Minibinder design against NrdR

The target is the transcriptional repressor NrdR from Bdellovibrionota.

Target sequence: MKCPYCSAPDTKVLDSRNLDEGSTIRRRRKCEACQKRFTTFETVELSMPMVIKRDGRREPYKREKILTGIEKACEKRPISAIQIERIIQNIEKAVLDISDKEVNTKDVGNLVMMYLRHLDPVAYIRFAAVYRKFQDVEEFVNELKHDENNQFKINPASNKDENREY

Starting binder sequence: SSEKYIEGIEAYLEIFQDVMEFGELAELAKYVRMMMRYARKLMKILEKIDGSEEVKEFLKKAEEILEEVQKRLEEEEAAAQ

Here is the predicted structure of the unmutated complex.
């Protein structure tokens, strides 16, 4: 572990302690170069699934997007940073219970709303309104646009792609 | 198809029923009205693409919920004056 004070590569562990029922390891460290002491915490990094958008695109899961949305929904609410961190951890565990490879964006949004509903009703409604706006407005505009184009391009040959072979 | 519009409308109706249960409608009025506008857009599209009696009955029930939400918002706004 690199020293945070002098950037020397040689630091040693003086002590290790399991915290949070074994989910966190606290290590006290000492820099061999500058002799300063510092503390590190080790936790499991979860390998989150890819998020499949409604248009079929695959994006990496981004904790920051979920965190930002929850924090904005919780503005001026009596909700601590510890409470927010706890529900994000629960959301991530619930996402992994669905799949460790791929989840759709709808399932992630629904999980966030479910946990916010129990945390704070105002935050829940604020999040839901913003989340549904992005999901529904884009989809409806694309569908209306597609239907209008099909009406102008209708011919008998394209209609037989309804795929009802006798 | 009709199913995704029905699912989208049902998601809004569930949120609206939660709002009716909560006591903070005046603070939420902006967000609730925005979602009501989107729910009505879905309902209009569904009515256009599916004329079945099952969908007509579904839309009637959905409209009743939206009307009750609107009435409750107006009551909360009047009480806040």
């Amino acid at each position: 572990m690199k020293c945070p004070y002098c950037s020397a590569p040689d630091t040693k562990v003086l002590d290790s302690r399991n915290l949070d029922e074994g989910s966190t390891i606290r290590r006290r460290r000492k820099c061999e170069a500058c002799q300063k002491r510092f503390t590190t915490f080790e936790t499991v990094e979860l390998s989150m699934p890819m998020v499949i958008k409604r248009d079929g695109r695959r994006e990496p899961y981004k904790r920051e997007k979920i965190l930002t949305g929850i924090e904005k929904a919780c503005e001026k609410r009596p909700i601590s940073a510890i409470q927010i961190e706890r529900i994000i951890q629960n959301i991530e565990k619930a996402v992994l219970d669905i799949s460790d490879k791929e989840v759709n964006t709808k399932d992630v949004g629904n999980l966030v709303m479910m946990y916010l509903r129990h945390l704070d009703p105002v935050a829940y409604i604020r999040f839901a309104a913003v989340y549904r706006k992005f999901q529904d407005v884009e989809e409806f505009v694309n569908e209306l646009k597609h239907d209008e184009n099909n009406q102008f391009k209708i011919n008998p040959a394209s209609n037989k792609d309804e795929n009802r072979e006798y | 198809s009709s199913e995704k519009y029905i699912e989208g409308i049902e998601a809004y109706l569930e949120i609206f029923q939660d709002v009716m249960e909560f006591g903070e409608l005046a603070e939420l009025a902006k967000y609730v009205r925005m979602m009501m506008r989107y729910a009505r857009k879905l309902m209009k599209i569904l009515e256009k693409i599916d004329g079945s009696e099952e969908v007509k009955e579904f839309l009637k029930k959905a409209e009743e919920i939206l009307e009750e939400v609107q009435k409750r918002l107006e009551e909360e706004e009047a009480a806040a004056q």

All structures, and all calls on whether a mutation strengthens, weakens or preserves binding, are computed rather than measured.

The first design mutates binder E24, a loop residue that forms a salt bridge with target R77 and rests on V122. Swapping in E24→I is predicted to leave an equally good binder, so the starting design remains the running best. I24 finds no lasting contact, which suggests that this salt bridge is dispensable.

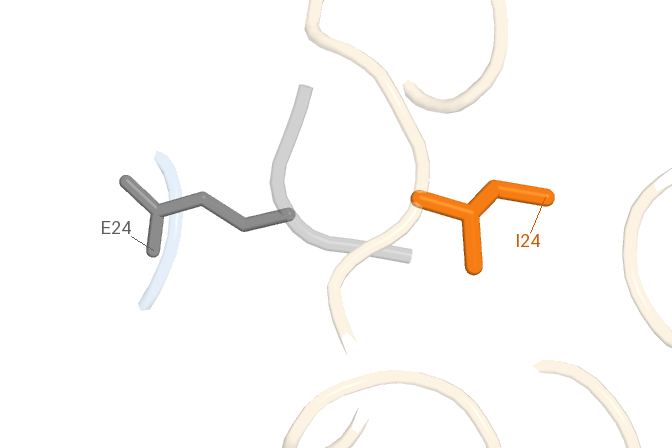
E24→I, with the old binder overlaid on the new pose, the old side chain gray and the new one orange; target residues, blue in close-ups, are too distant to appear. In every panel, a dashed line is a polar contact in that particular model; a bond that most other predictions lack is treated as absent in the text.

M35→F alters a residue in the binder's second helix that lies against target A128 and A129. With it present, the binder's hold is expected to loosen, and the mutation is dropped. No reliable pose emerges. A flexible methionine can probably settle against these small alanines where a rigid ring cannot.

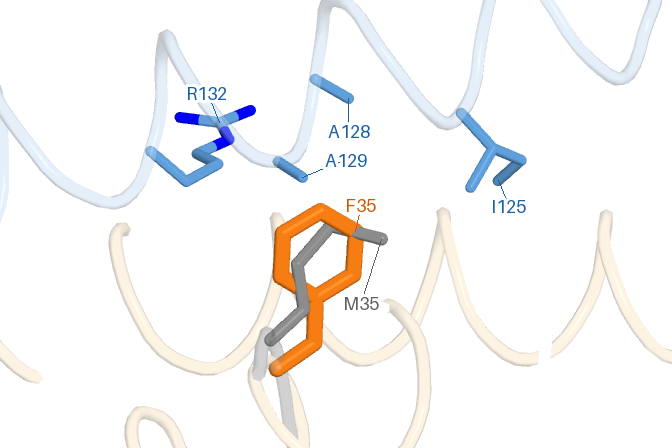
M35→F beside target I125, A128, A129 and R132.

Y31→W enlarges a second-helix ring that covers target R126 and A129. The modelled variant looks like neither a better nor a worse binder than the running best, and Y31 stays. Tryptophan covers the same two residues, so its extra area apparently adds little.

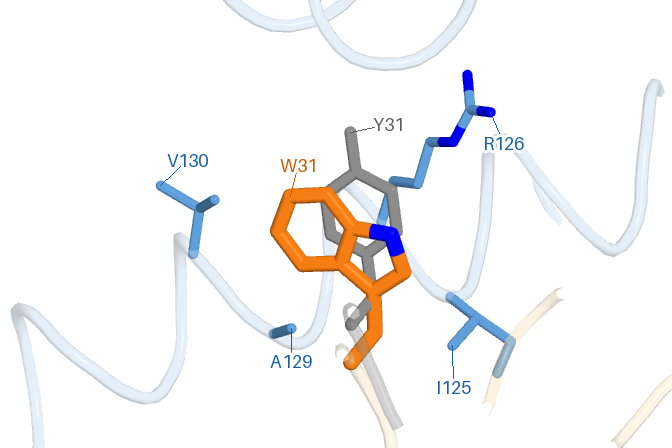
Y31→W with target I125, R126, A129 and V130.

One design combines K4→T, Y12→L, Y31→Q and M35→F. On the binder's first helix, K4 pairs with target E143, while Y12 lies against R132 and D136 and hydrogen-bonds to the latter. Y31 and M35 meet around target A129. Predicted engagement of the target wanes sharply, and the set is discarded. The pose is too uncertain to read. M35→F is unfavorable alone, and losing both tyrosines may add to the damage.

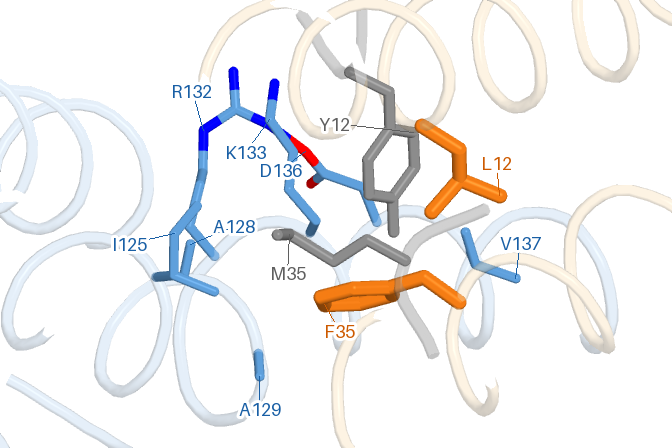
M35→F and Y12→L near target A128, A129, R132 and D136.

I15→V trims a first-helix residue that only grazes target Y124, I125 and A128. By the model's reckoning, the variant is about as good a binder as the running best, which keeps I15. Valine brushes the same residues, so the missing carbon seems to matter little.

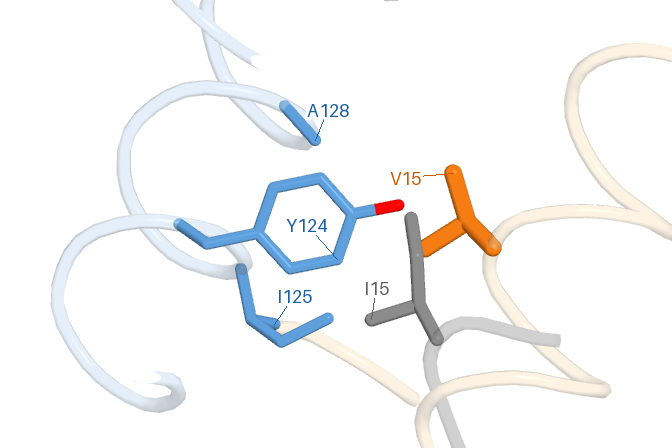
I15→V next to target Y124, I125 and A128.

E24→M returns to the loop glutamate that contacts target R77 and V122. Swapping it in should leave a binder of similar predicted strength, and E24 is retained. Methionine leans on target P121 instead, while binder Y38 loses touch with V137. As with isoleucine, the position appears to tolerate an uncharged side chain.

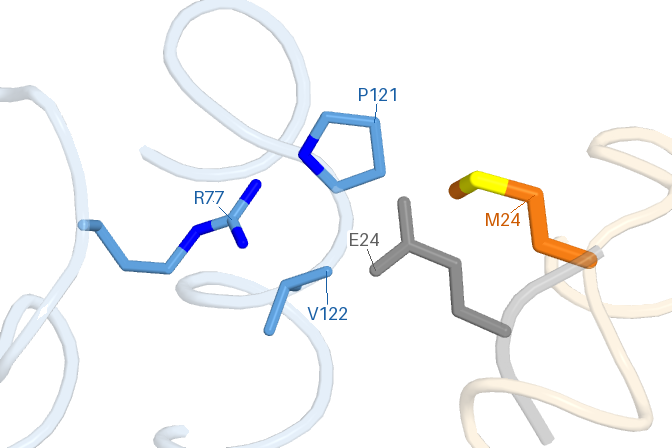
E24→M with target R77, P121 and V122.

Y12→Q, V19→R, E21→G and L42→F come together. The original binder residues contact, respectively, target R132 and D136, I125, R117 through a salt bridge, and F140. With all four present, the computed hold loosens greatly, and none is kept. There is no trustworthy pose. Placing a charge against hydrophobic I125 and removing the Y12 ring are plausible causes, but their effects cannot be separated.

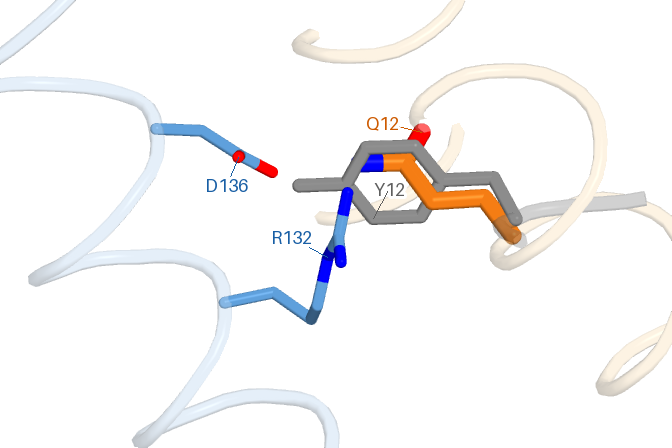
Y12→Q by target R132 and D136, with the variant overlaid on the earlier design's pose.

G8→S adds a side chain to a first-helix glycine whose backbone hydrogen-bonds to target R132. In the prediction, the variant looks like a better binder, and it becomes the running best. Serine lightly touches target R132 and D136, while binder K4 and Y5 lose their polar bonds to E143, and M35 its contact with A128. These contacts hardly explain the gain, though a small hydroxyl may suit the charged surroundings, and serine generally supports a helix better than glycine.

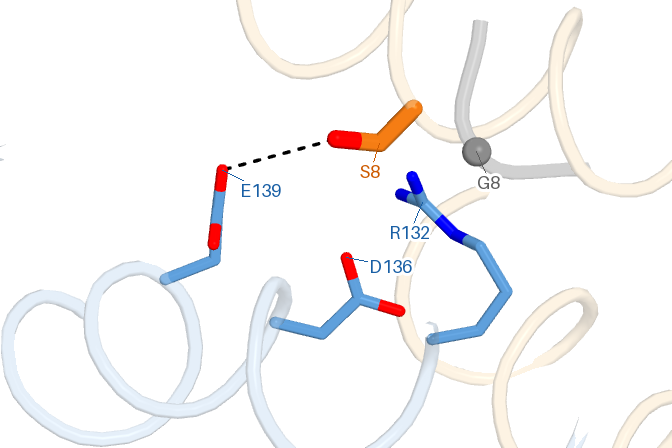
G8→S among target R132, D136 and E139.

K4→Q, S8→L, M34→A and Y38→R are tried as a group. Binder K4 now grazes target E139 and S8 grazes R132 and D136; on the second helix, M34 rests on A129 and Y38 on K133. Modelled engagement wanes, and the group is dropped. L8 presses against target E139, and R38 keeps the K133 contact while hydrogen-bonding to the A129 backbone. However, A34 has no stable partner and binder L42 leaves target F140. The lost nonpolar packing may outweigh the additions.

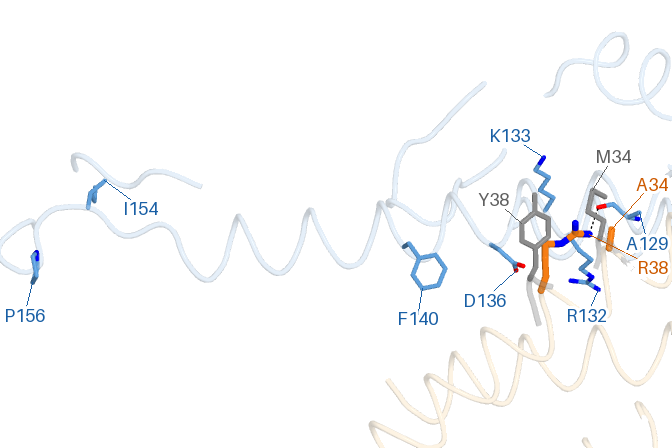
Y38→R and M34→A with target A129, R132, K133 and D136.

E3→K reverses a charge near the binder's N-terminus, at a residue with no lasting target contact. The model rates this variant a weaker binder than the running best, so E3 stays. Lysine finds no partner either, but binder E7 loses its salt bridge to target K106, and D18 its packing against R117. The effect seems indirect, perhaps because a positive charge is unfavorable at the start of a helix.

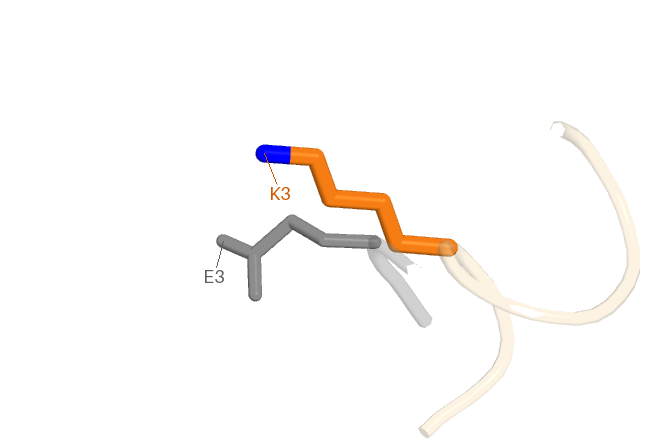
E3→K, with no target residue near enough to draw.

M35→Y changes the binder methionine that still rests on target A129. Swapping it in is predicted to leave a much weaker binder, and it is not adopted. As with phenylalanine, no dependable pose is found, reinforcing the inference that this spot lacks room for a ring.

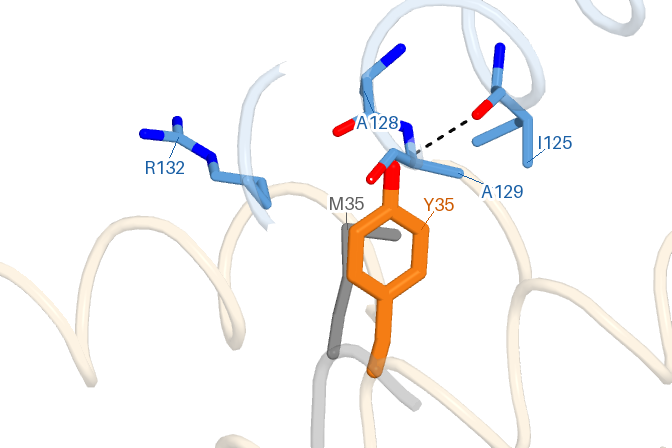
M35→Y beside target I125, A128, A129 and R132.

E27→F replaces a second-helix glutamate that forms a salt bridge with target R77. Provided it is present, the binder's hold is expected to loosen, so E27 remains. The ring settles on target V122, but the bridge is gone and binder D18 no longer packs against R117. An acid may simply suit a site flanked by arginines better than a bulky hydrophobic group does.

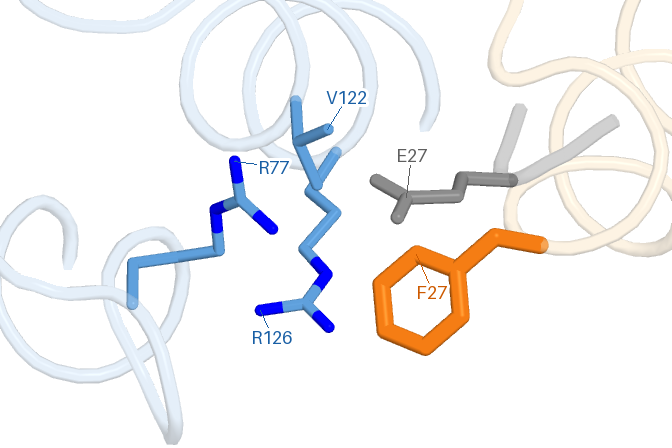
E27→F with target R77, V122 and R126.

K4→R keeps the positive charge on a binder residue that only brushes target E139. The modelled variant looks like a far worse binder than the running best and is set aside. Its pose is uncertain, and the slight original contact does not explain so large a loss.

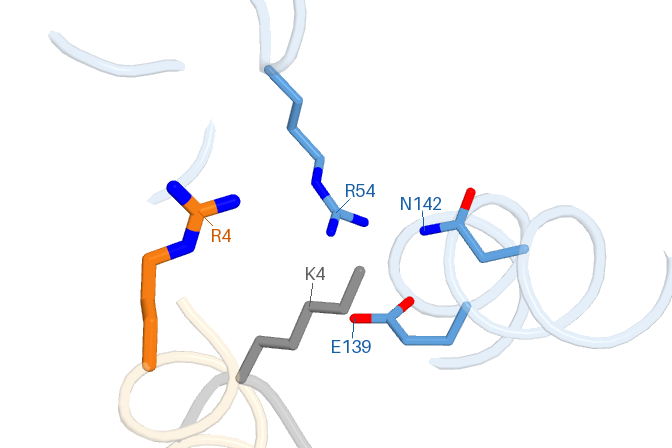
K4→R near target R54, E139 and N142, with the variant overlaid on the earlier design's pose.

Y38→L replaces the binder ring lying against target K133. Predicted engagement intensifies, and this design, which also carries G8→S, becomes the running best. Leucine keeps the K133 contact, and binder M34 now joins it there. A compact nonpolar side chain may fit the lysine's hydrocarbon stem better and leave room for its neighbor.

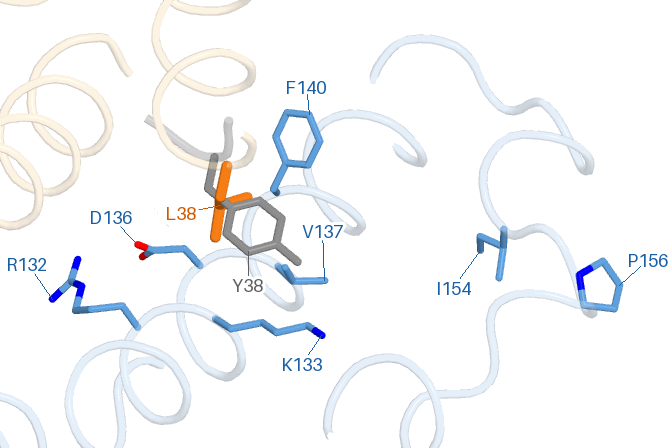
Y38→L with target K133, D136, V137 and F140.

L42→F enlarges a second-helix residue that packs against target F140. By the model's reckoning, the variant is a weaker binder than the running best, and L42 is kept. The ring lies against target D136 instead, and binder S8 loses the hydrogen bond it makes to D136 in the running best. The ring probably intrudes on a polar site while giving up a good hydrophobic partner.

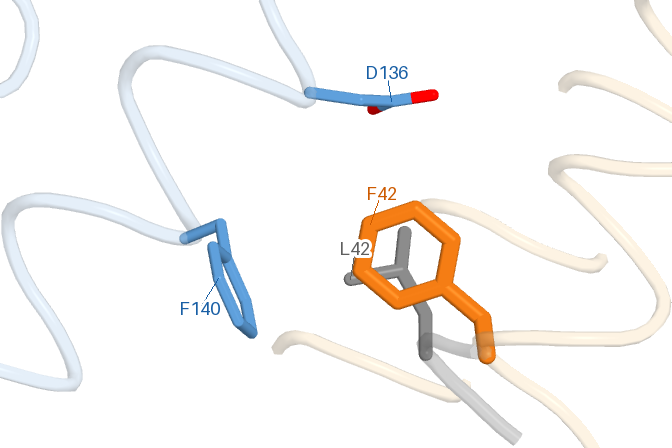
L42→F with target D136 and F140.

Another design joins Y5→H, F22→V, E27→D and L38→D. Binder Y5 grazes target E143, and the loop residue F22 covers P121, Y124 and I125. E27 bridges to target R77 and R126 and touches V122, while L38 rests on K133. Swapping in the set leaves a weaker binder in the prediction, and it is dropped. The pose shifts: H5 meets target F140, and D38 pairs with K133 and touches V137. But V22 only skims its patch, D27 has no lasting contact, and binder E21 loses its bridge to R117. The shortened side chains at 22 and 27 may no longer reach far enough.

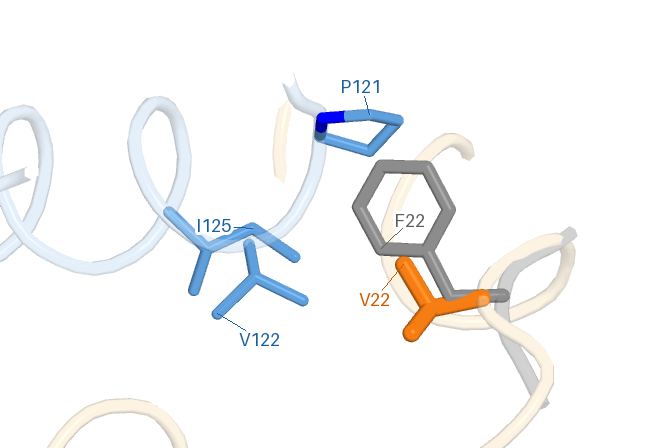
F22→V by target P121, V122 and I125, with the old binder overlaid on the new pose.

F22→L, L25→K, L28→F and E47→K are made together. Binder F22 covers target P121, Y124 and I125, and second-helix L28 sits on V122 and I125; L25 and E47 have no stable target contact. With these present, the computed hold tightens, and the design becomes the running best. L22 and F28 keep their predecessors' partners and neither lysine engages the target, while binder E21 and E27 lose their bridges to R117 and R77. Moving the ring from 22 to 28 may improve the fit around target I125, but no single mutation can be credited.

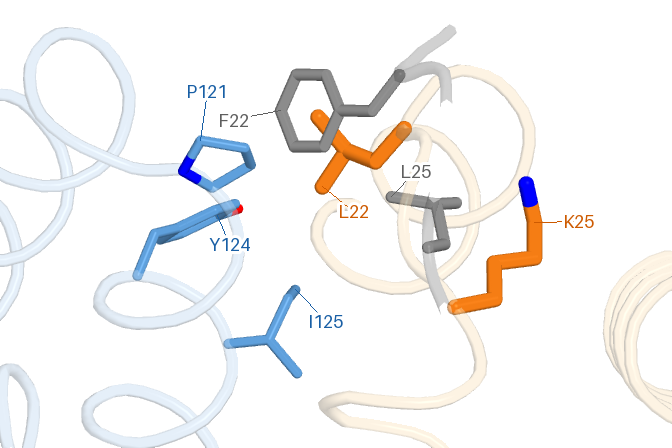
F22→L and L25→K with target P121, Y124 and I125.

This design is the best overall, carrying G8→S, F22→L, L25→K, L28→F, Y38→L and E47→K. It is predicted to bind far better than the starting design, with a confidently modelled interface.

Final binder sequence: SSEKYIESIEAYLEIFQDVMELGEKAEFAKYVRMMMRLARKLMKILKKIDGSEEVKEFLKKAEEILEEVQKRLEEEEAAAQ

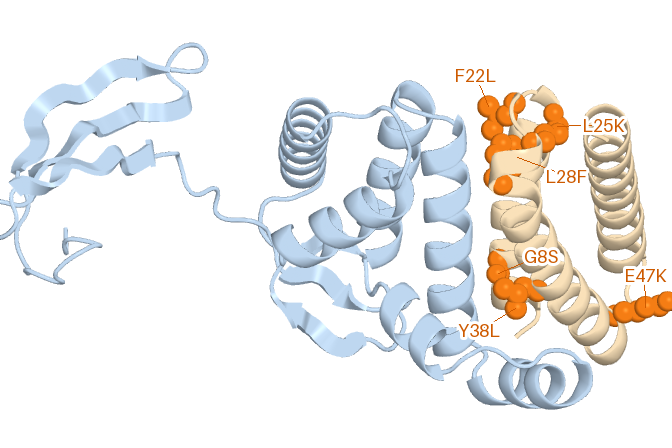
The final complex, with the target pale blue, the binder pale orange and side chains that differ from the start as orange spheres.

Against this target, the predictions favor well-fitted nonpolar side chains along the helical surface from P121 to F140. Binder V19, L22 and F28 surround target I125, with L22 also covering P121 and Y124, and F28 covering V122. Tyrosine or tryptophan suits binder position 31 over R126 and A129. Flexible methionines at 34 and 35 meet A129, and leucines at 38 and 42 suit K133 and F140.

The favored polar contacts lie along the binder's first helix. A small serine at 8 and a tyrosine at 12 hydrogen-bond to target D136, D18 bonds to R117 and Y124, and E7 pairs with K106, though of these only position 8 is tested alone. Several other salt bridges disappear without a net predicted cost, and positions 15 and 24 tolerate the changes tried. The predictions argue against rings at binder positions 27, 42 and especially 35, arginine at 4 and lysine at 3.